Engineer: How does an antibody grip a mostly helical surface where acidic side chains, costly to strip of water, lie among hydrophobic ones? That is the problem at this site on a DUF2336 domain-containing protein from Mesorhizobium.

The target is: MAVEQDDDDQDLEDDDLTPEQKAEKTHQELSDGADRALNRWAEAQPVEVQQAVVDTFAETGIIDFEAAGVDQLEAQVVEAAFTQRLVRSVLAPVGLTLESWSEHIDEAELSEFRRAVVRGDWALLTRHAQAAAKMRLDLGI

The starting Fv is: VH: QVQLVQSGAEVKKPGASVKVSCKASGYKFGINFMHWVRQAPGQGLEWMGYILSKHGITKYNEKFRGKATMTSDTSASTAYMELSSLRSDDTAVYYCARSLIHKTPFNYWGQGTTVTVSS VL: DIVMTQSPSTLSASVGDRVTITCKASQDIYIVVAWYQQKPGKAPKLLISDADELASGVPSRFSGSGSGTEFTLTISSLQPDDFATYFCQQTLSSTRTFGQGTKLEIK

Here is the predicted structure of the unmutated complex.
């Protein structure tokens, strides 16, 4: 018995998708592409460069594109993708926005979250978001 | 509750300077980004730049480099924008606006400060 | 700089109408567009982020869509409170740029 699978089903699926389904697919593709871009960067750059760039990012939230040796537009796309992943996949499922979640973060936690994103530890952010959402529920906010 | 309260309207003569303030409350002032946006009469919105007060990091729209100077006082939770060498075409409403990071939308805005430059 | 071009510049419509405002970017900005509403004498108000995410407290009759270079804001059934000027903004670059605005007027 032959199972028909076609790598081009993606295009036909796009034609059949609702606007909401198209949006979710686009967000997932952007998110996956950002993971690949970060991995390529980490494989291409010396550890000393990585550490300097990550330290600045963790402290300020700003990527030093020149020190990183990356194209500014490409880095900005990665930033947007990870921000969207945080918003759509981590915060929204527990009823949080970037704004409401930020009320539960101190400076040390923010630095650690930025480092966690760079190393791919999204579970850390998810655990914090869940705890923050529970705290807000308990406080009636 | 996040609030941004700006200083009052200013009337200035050409060649003078003006310093607009934006007092913030309801969030961690030093780790968020404060932006300044200009709106000339009857015109659209124009981004001028931002400041991250914890580190004194600024970024200016090139159009306003040398015209605008952005500073902050973290102890007072207040951002400032100074315009120098005022000309009549600097007449506008100037808004402060906050973003959580330097690339997210502006989810809180000050009420605006009208600066009028006339002879 | 990334140029954002809105159309139309002015739109006349009646309460209950469905309206669409478009915004085109001069380069691919993926989905990183915000929409703002501004009433005369007031500061702008954030409506939508990331092309299609409604901001807190924004009525569900507002929606956004698009990716790449073309984005839309739709109001499904106009209410009197919706007559205002609307701006798109790209948020991909930290050098932010706005569309020139669309004034939505009562017909």
């Amino acid at each position: 018995m032959a199972v028909e699978q076609d790598d081009d089903d993606q295009d036909l699926e796009d034609d059949d998708l609702t606007p909401e389904q198209k949006a979710e697919k686009t967000h997932q593709e952007l998110s996956d592409g950002a993971d690949r871009a970060l991995n390529r960067w980490a494989e291409a750059q010396p550890v000393e460069v990585q550490q300097a760039v990550v330290d600045t990012f963790a402290e300020t939230g700003i990527i030093d594109f020149e020190a990183a040796g990356v194209d500014q537009l490409e880095a900005q796309v990665v930033e947007a993708a990870f921000t969207q992943r945080l918003v759509r996949s981590v915060l929204a499922p527990v009823g949080l926005t970037l704004e409401s979640w930020s009320e539960h973060i101190d400076e040390a936690e923010l630095s650690e979250f930025r480092r966690a994103v760079v190393r791919g530890d999204w579970a850390l952010l998810t655990r914090h978001a869940q705890a923050a959402a529970k705290m807000r529920l308990d406080l009636g906010i | 509750q996040v609030q941004l309260v700006q200083s009052g309207a200013e009337v200035k003569k050409p060649g003078a300077s003006v310093k607009v303030s934006c007092k913030a409350s309801g969030y961690k002032f030093g780790i968020n980004f404060m932006h300044w946006v200009r709106q000339a009469p009857g015109q659209g919105l124009e981004w001028m730049g931002y400041i991250l007060s914890k580190h004194g990091i600024t970024k200016y729209n090139e159009k306003f480099r040398g015209k605008a100077t952005m500073t902050s006082d973290t102890s007072a939770s207040t951002a400032y924008m100074e315009l120098s060498s005022l000309r009549s075409d600097d007449t506008a409403v100037y808004y402060c606006a906050r973003s959580l990071i330097h690339k997210t939308p502006f989810n809180y805005w000050g009420q605006g400060t009208t600066v009028t430059v006339s002879s | 700089d990334i140029v954002m071009t809105q159309s139309p510049s002015t739109l006349s419509a009646s309460v209950g109408d469905r309206v669409t405002i478009t915004c085109k970017a001069s380069q691919d900005i993926y989905i990183v567009v915000a929409w703002y509403q501004q009433k005369p004498g007031k500061a702008p108000k954030l409506l939508i982020s990331d092309a299609d995410e409604l901001a807190s407290g924004v009525p569900s009759r507002f929606s956004g869509s698009g990716s790449g270079t073309e984005f839309t804001l739709t109001i499904s059934s106009l209410q009197p409170d919706d007559f205002a000027t609307y701006f798109c903004q790209q948020t991909l670059s930290s050098t932010r740029t706005f569309g020139q605005g669309t004034k939505l007027e009562i017909k």

Analyst: Every structure and binding outcome here is computed, not measured. Numbering runs sequentially along each chain. Binder residues carry VH or VL, and all others are the target's.

Engineer: Would it bind better or worse after VH lysine 28 to asparagine and VH asparagine 107 to tyrosine?

Analyst: Far worse, by prediction. VH Lys28 normally hydrogen-bonds to the Ile105 backbone, and VH Asn107 to Glu99. Those bonds may be lost, but the variant has no reliable placement to inspect.

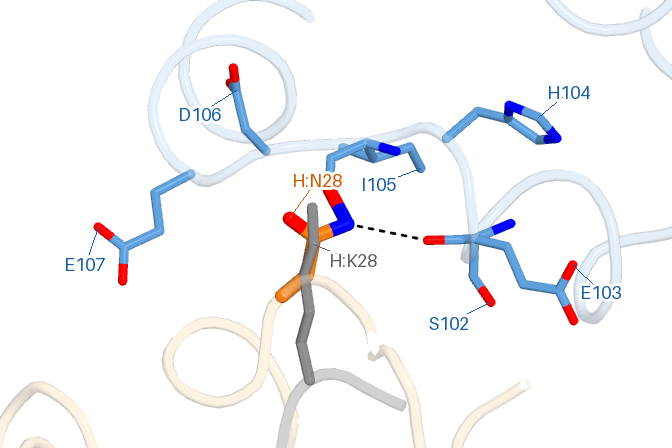
VH lysine 28 to asparagine near Ile105, with the old side chain gray, the new orange and target residues blue. The close-ups each come from a single predicted structure, whose polar contacts are dashed; the text counts only contacts that most of the models share.

Engineer: Would I regret ordering VH leucine 100 to alanine with VH tyrosine 108 to arginine?

Analyst: Probably; predicted binding falls sharply, leaving no convincing complex. In the start, VH Leu100 rests against Leu98 and Ser102, and VH Tyr108 against Glu99. Alanine may leave a gap.

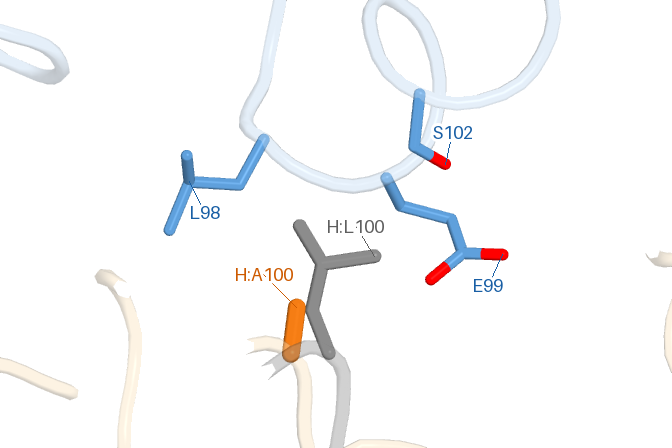
VH leucine 100 to alanine, overlaid on the earlier pose beside Leu98 and Ser102.

Engineer: How's binding affected by VL isoleucine 31 to valine and VL valine 32 to phenylalanine?

Analyst: Very positively in the model, so this becomes the running best. VL Val32 only grazes Ala80, whereas phenylalanine spans Leu30, Ala80 and Gln84. VL position 31 moves from Gln84 to Thr26. Elsewhere, VH Ile101 gains Thr83 and Leu98, while VH Lys103 loses its salt bridge to Glu79. The ring plausibly fills spare room, though neither substitution is tested alone.

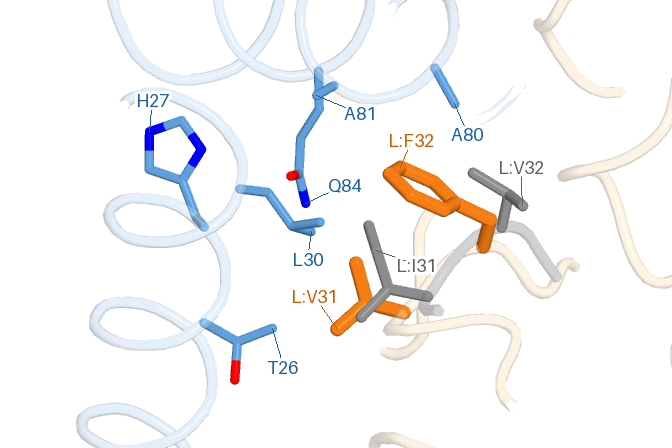
VL isoleucine 31 to valine and valine 32 to phenylalanine, with Thr26, Leu30, Ala80 and Gln84.

Engineer: From there, better or worse with VH phenylalanine 29 to histidine and VL phenylalanine 32 to tryptophan?

Analyst: Far worse, apparently, with no dependable predicted arrangement. Tryptophan may crowd the space between Leu30 and Ala80. VH Phe29 makes no steady target contact but could support its own loop.

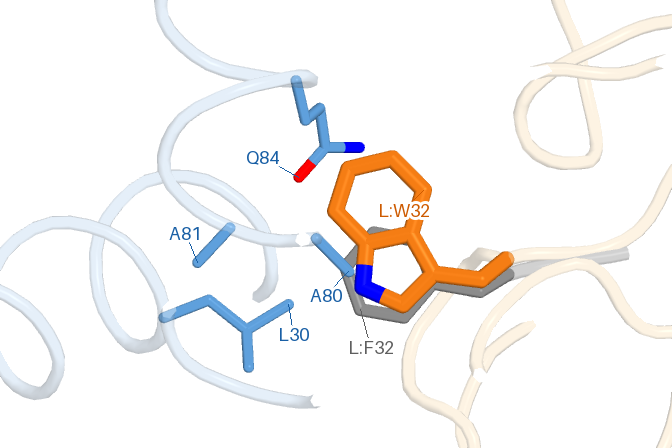
VL phenylalanine 32 to tryptophan, overlaid on the earlier pose beside Leu30 and Ala80.

Engineer: Would I regret VH isoleucine 31 to valine with VH lysine 103 to leucine?

Analyst: No, predicted binding improves, and both join the running best. Valine keeps the Glu107 contact, and leucine lies against Gln76, Glu79 and Ala80 just as lysine does. Contacts alone don't explain the gain; with the salt bridge already gone, an uncharged side chain may be cheaper to bury.

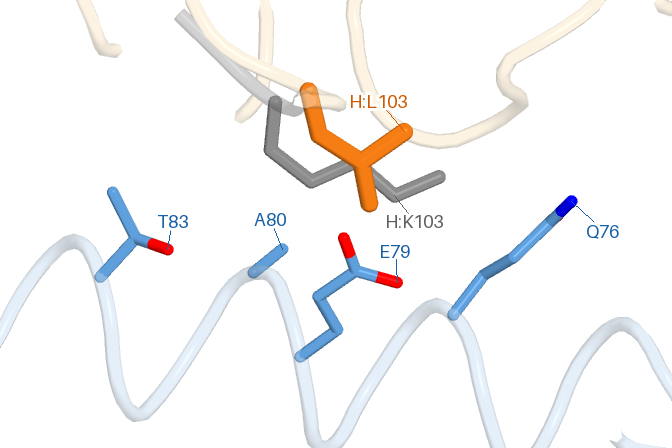
VH lysine 103 to leucine, with Gln76, Glu79 and Ala80.

Engineer: How's binding affected by VH leucine 100 to lysine and VL serine 94 to leucine?

Analyst: Very negatively; the prediction finds no trustworthy fit. VL Ser94 only brushes Gln76, while VH Leu100 covers Leu98 and Glu99. A charge may sit poorly against Leu98 despite the neighbouring acid.

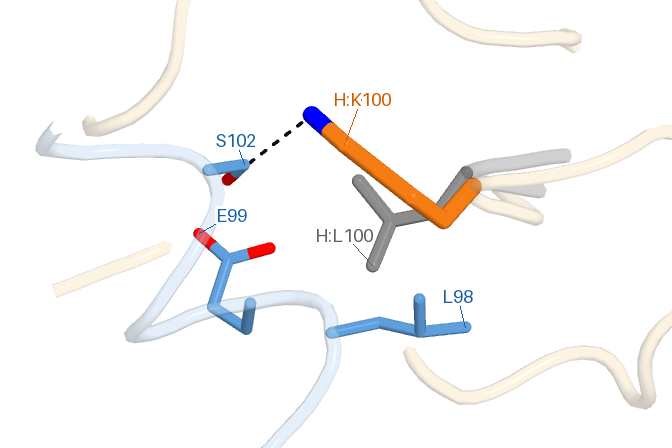
VH leucine 100 to lysine, with Leu98 and Glu99.

Engineer: Better or worse after VH phenylalanine 33 to leucine and VH leucine 100 to histidine?

Analyst: Much worse, as modelled. Leucine loses the ring's contact with Ile62, and histidine keeps Leu98 but not Glu99. VH Ile101 also leaves Thr83 and Leu98, and new hydrogen bonds to Gln72 apparently don't compensate.

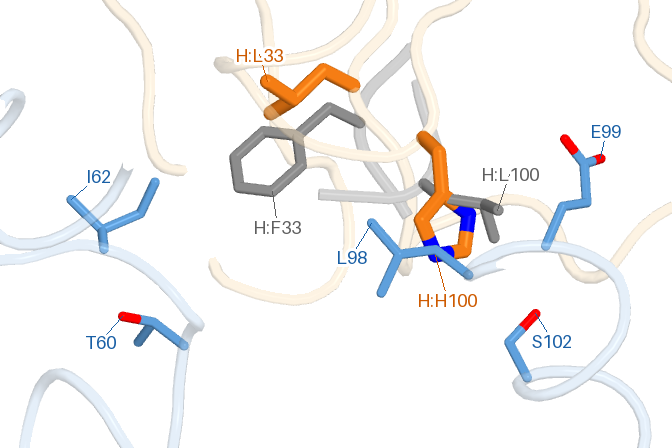
VH phenylalanine 33 to leucine and leucine 100 to histidine, with Ile62, Leu98 and Glu99.

Engineer: Would I regret pairing VH leucine 100 to histidine with VH tyrosine 108 to lysine?

Analyst: Probably; expected binding gets worse. Here histidine retains Leu98 and Glu99, and lysine loses only tyrosine's faint touch on Glu99. The contacts explain little, though histidine's polarity may matter.

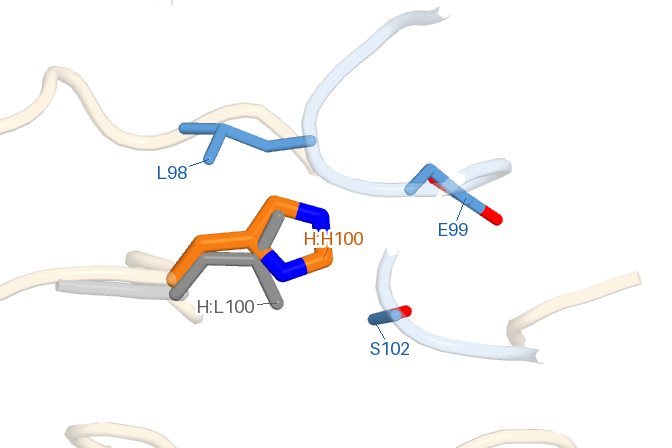
VH leucine 100 to histidine, with Leu98 and Glu99.

Engineer: How's binding affected by VH histidine 102 to valine and VL tyrosine 30 to tryptophan?

Analyst: It isn't really, by prediction, so the running best stands. Tryptophan covers Leu30 and Val77 like tyrosine. Valine gives up histidine's packing and its hydrogen bond to Glu79, suggesting these are dispensable or offset.

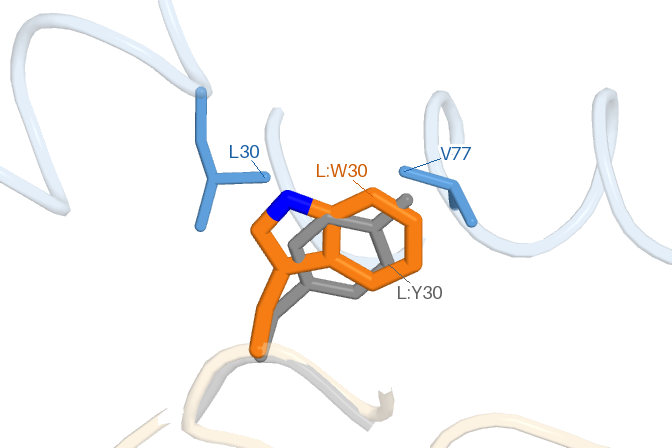
VL tyrosine 30 to tryptophan, with Leu30 and Val77.

Engineer: Better or worse with VL phenylalanine 32 to tryptophan and VL leucine 92 to asparagine?

Analyst: Far worse, with no credible computed complex. Polar asparagine seems a poor replacement for leucine against Leu73, Gln76 and Val77. Tryptophan is again suspect, but neither trial containing it at VL position 32 isolates it.

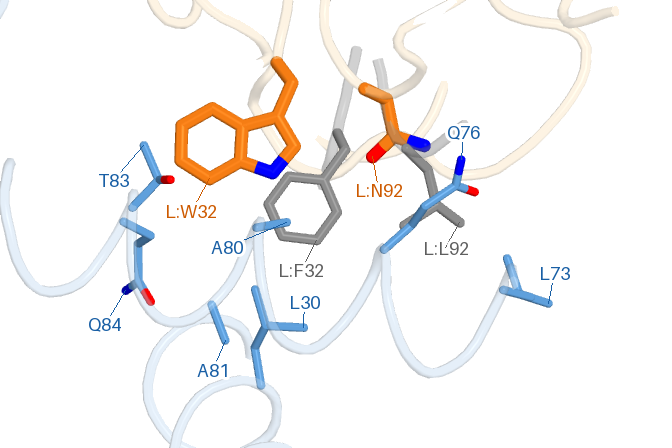
VL phenylalanine 32 to tryptophan and leucine 92 to asparagine, with Leu30, Leu73 and Ala80.

Engineer: Would I regret VL serine 93 to lysine with VL serine 94 to aspartate?

Analyst: Not really; predicted binding is about unchanged, and neither is kept. The serines merely skim Gln76, whereas lysine reaches Leu73 and aspartate hydrogen-bonds to Gln72 and Gln76. Those bonds may only repay the ones lost to water.

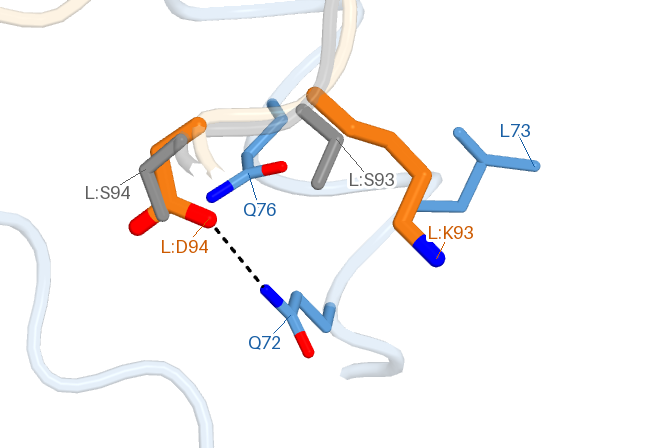
VL serine 93 to lysine and serine 94 to aspartate, with Gln72, Leu73 and Gln76.

Engineer: How's binding affected by VH lysine 28 to histidine and VH histidine 102 to phenylalanine?

Analyst: Very negatively, in the model. VH position 28 loses its bond to the Ile105 backbone. Phenylalanine still touches Glu79 but loses that hydrogen bond and the Ile62 contact. Since valine appears tolerated at VH position 102, I suspect the missing lysine, though the ring's bulk could contribute.

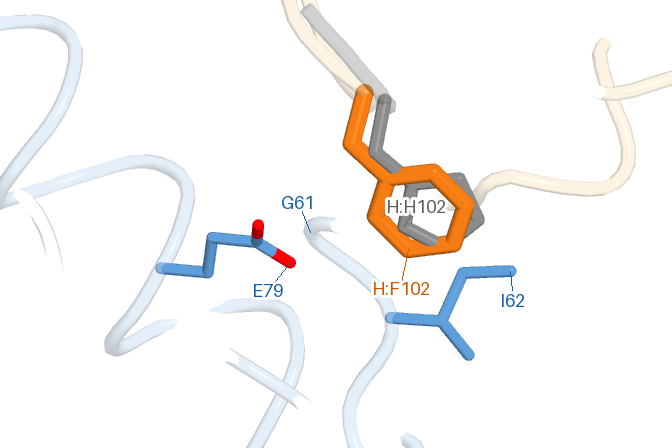
VH histidine 102 to phenylalanine, with Ile62 and Glu79.

Engineer: Better or worse after VH leucine 100 to valine and VL leucine 92 to isoleucine?

Analyst: Worse, the prediction says. Valine keeps Leu98 but drops Glu99; isoleucine keeps Val77 but drops Leu73 and Gln76. Both remain hydrophobic but branch nearer the backbone, so reach and shape probably matter.

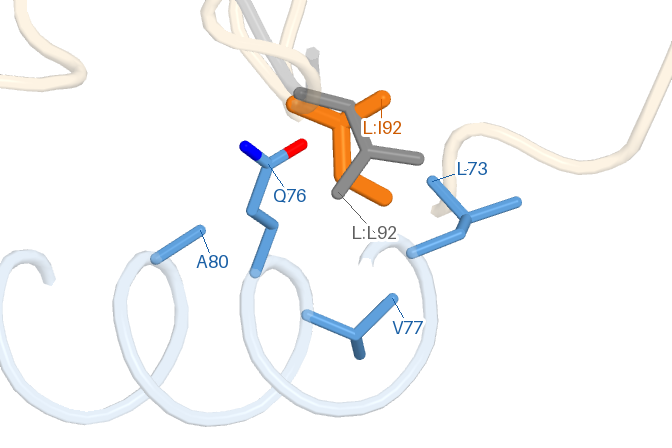
VL leucine 92 to isoleucine, with Leu73, Gln76 and Val77.

Engineer: Would I regret VH histidine 55 to phenylalanine with VH histidine 102 to isoleucine?

Analyst: Not really; expected binding is similar, and the running best stays. Phenylalanine preserves packing against Glu59 and Thr60 without histidine's bond to the Glu59 backbone. Isoleucine hardly reaches Ile62 and Glu79. Neither histidine's hydrogen bond looks essential.

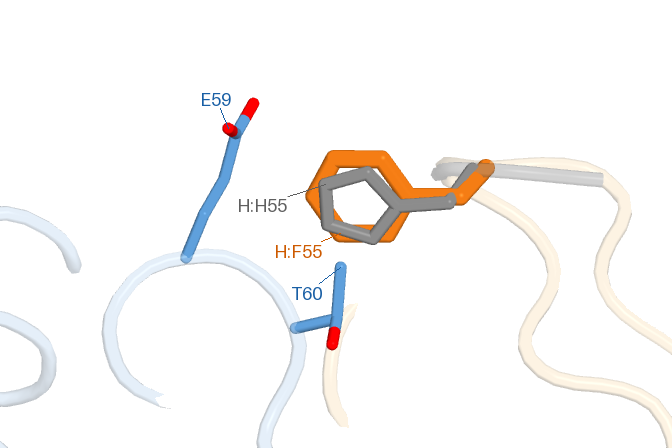
VH histidine 55 to phenylalanine, with Glu59 and Thr60.

Engineer: How's binding affected by VH isoleucine 57 to proline and VH leucine 103 to aspartate?

Analyst: Very negatively, as computed. Proline keeps Ile62 but loses Thr60, and VH His55 comes away from Glu59 and Thr60, suggesting a distorted loop. Aspartate trades leucine's packing for a hydrogen bond to Thr83, and nearby Glu79 may repel it.

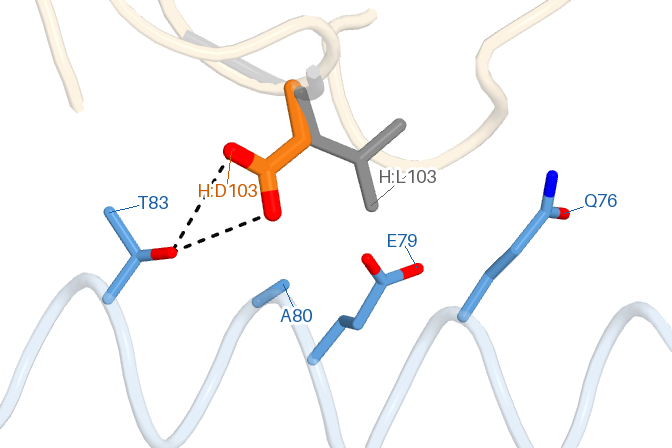
VH leucine 103 to aspartate, with Glu79 and Thr83.

Engineer: Better or worse with VH threonine 104 to aspartate and VL leucine 92 to phenylalanine?

Analyst: Worse, by prediction. Phenylalanine adds Ala80 to leucine's contacts, but VL Tyr30 loses Val77, perhaps through crowding. Aspartate, like threonine, scarcely meets Leu98, yet brings negative charge toward an acidic surface. Either could be responsible.

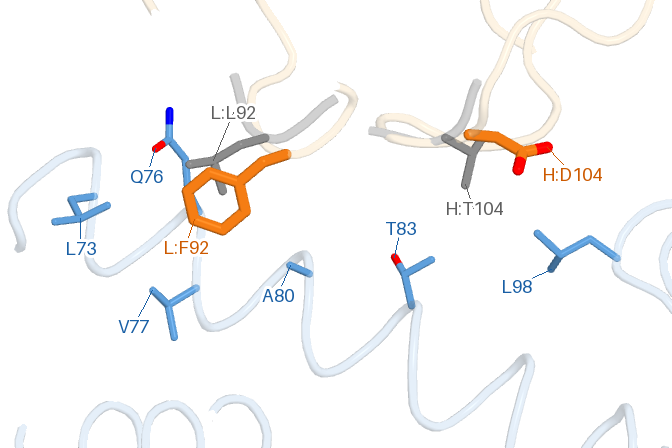
VH threonine 104 to aspartate and VL leucine 92 to phenylalanine, with Val77, Ala80 and Leu98.

Engineer: Would I regret VH arginine 98 to glutamine with VL tyrosine 30 to aspartate?

Analyst: Probably; modelled binding is far worse, and the placement is uncertain. Glutamine cannot reproduce arginine's salt bridge with Glu99, and aspartate presumably cannot replace a ring against Leu30 and Val77.

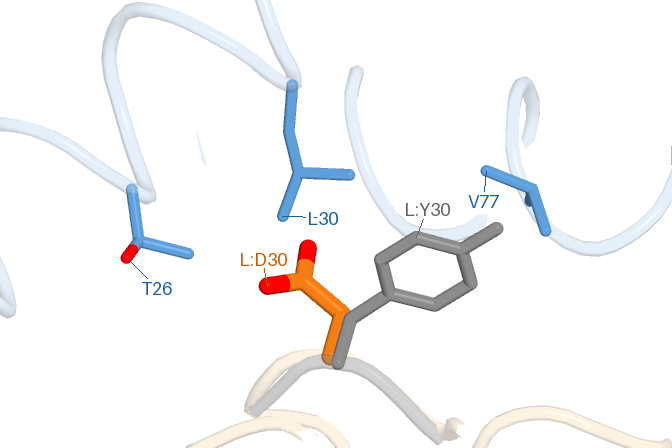
VL tyrosine 30 to aspartate, overlaid on the earlier pose beside Leu30 and Val77.

Engineer: Which design is best overall?

Analyst: The one carrying VL Val31, VL Phe32, VH Val31 and VH Leu103. It has a confidently modelled interface and is predicted to bind far better than the start.

Its sequence is: VH: QVQLVQSGAEVKKPGASVKVSCKASGYKFGVNFMHWVRQAPGQGLEWMGYILSKHGITKYNEKFRGKATMTSDTSASTAYMELSSLRSDDTAVYYCARSLIHLTPFNYWGQGTTVTVSS VL: DIVMTQSPSTLSASVGDRVTITCKASQDIYVFVAWYQQKPGKAPKLLISDADELASGVPSRFSGSGSGTEFTLTISSLQPDDFATYFCQQTLSSTRTFGQGTKLEIK

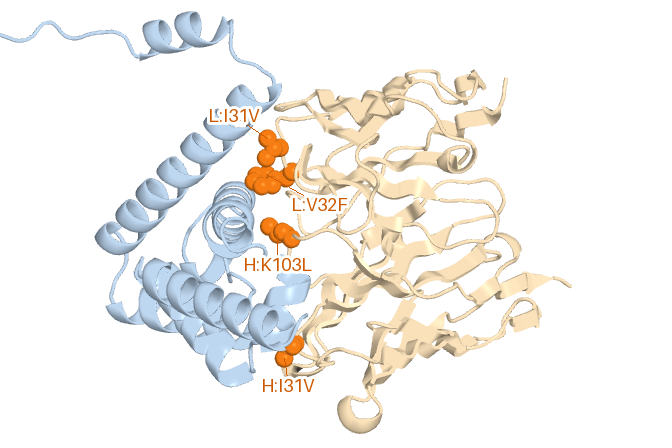
The final complex, target pale blue and binder pale orange, with side chains that differ from the start as orange spheres.

Engineer: So what does this target want from a binder?

Analyst: The predictions favor closely fitted, largely nonpolar side chains: VL Phe32 against Leu30 and Ala80, an aromatic at VL position 30, VL Leu92 on Leu73 and Val77, VH Leu100 on Leu98, VH Leu103 beside Glu79 and Ala80, and VH Phe33 on Ile62. They also favor keeping VH Lys28 for the Ile105 backbone, and VH Arg98 and VH Asn107 for Glu99. VH positions 55 and 102 and VL positions 93 and 94 allow some variation.

Because the substitutions come in pairs, each preference is an inference. With that caution, the predictions argue against enlarging VL Phe32, shrinking VH Leu100, reshaping VL Leu92, placing proline at VH position 57, or swapping these packing residues for charged or polar ones.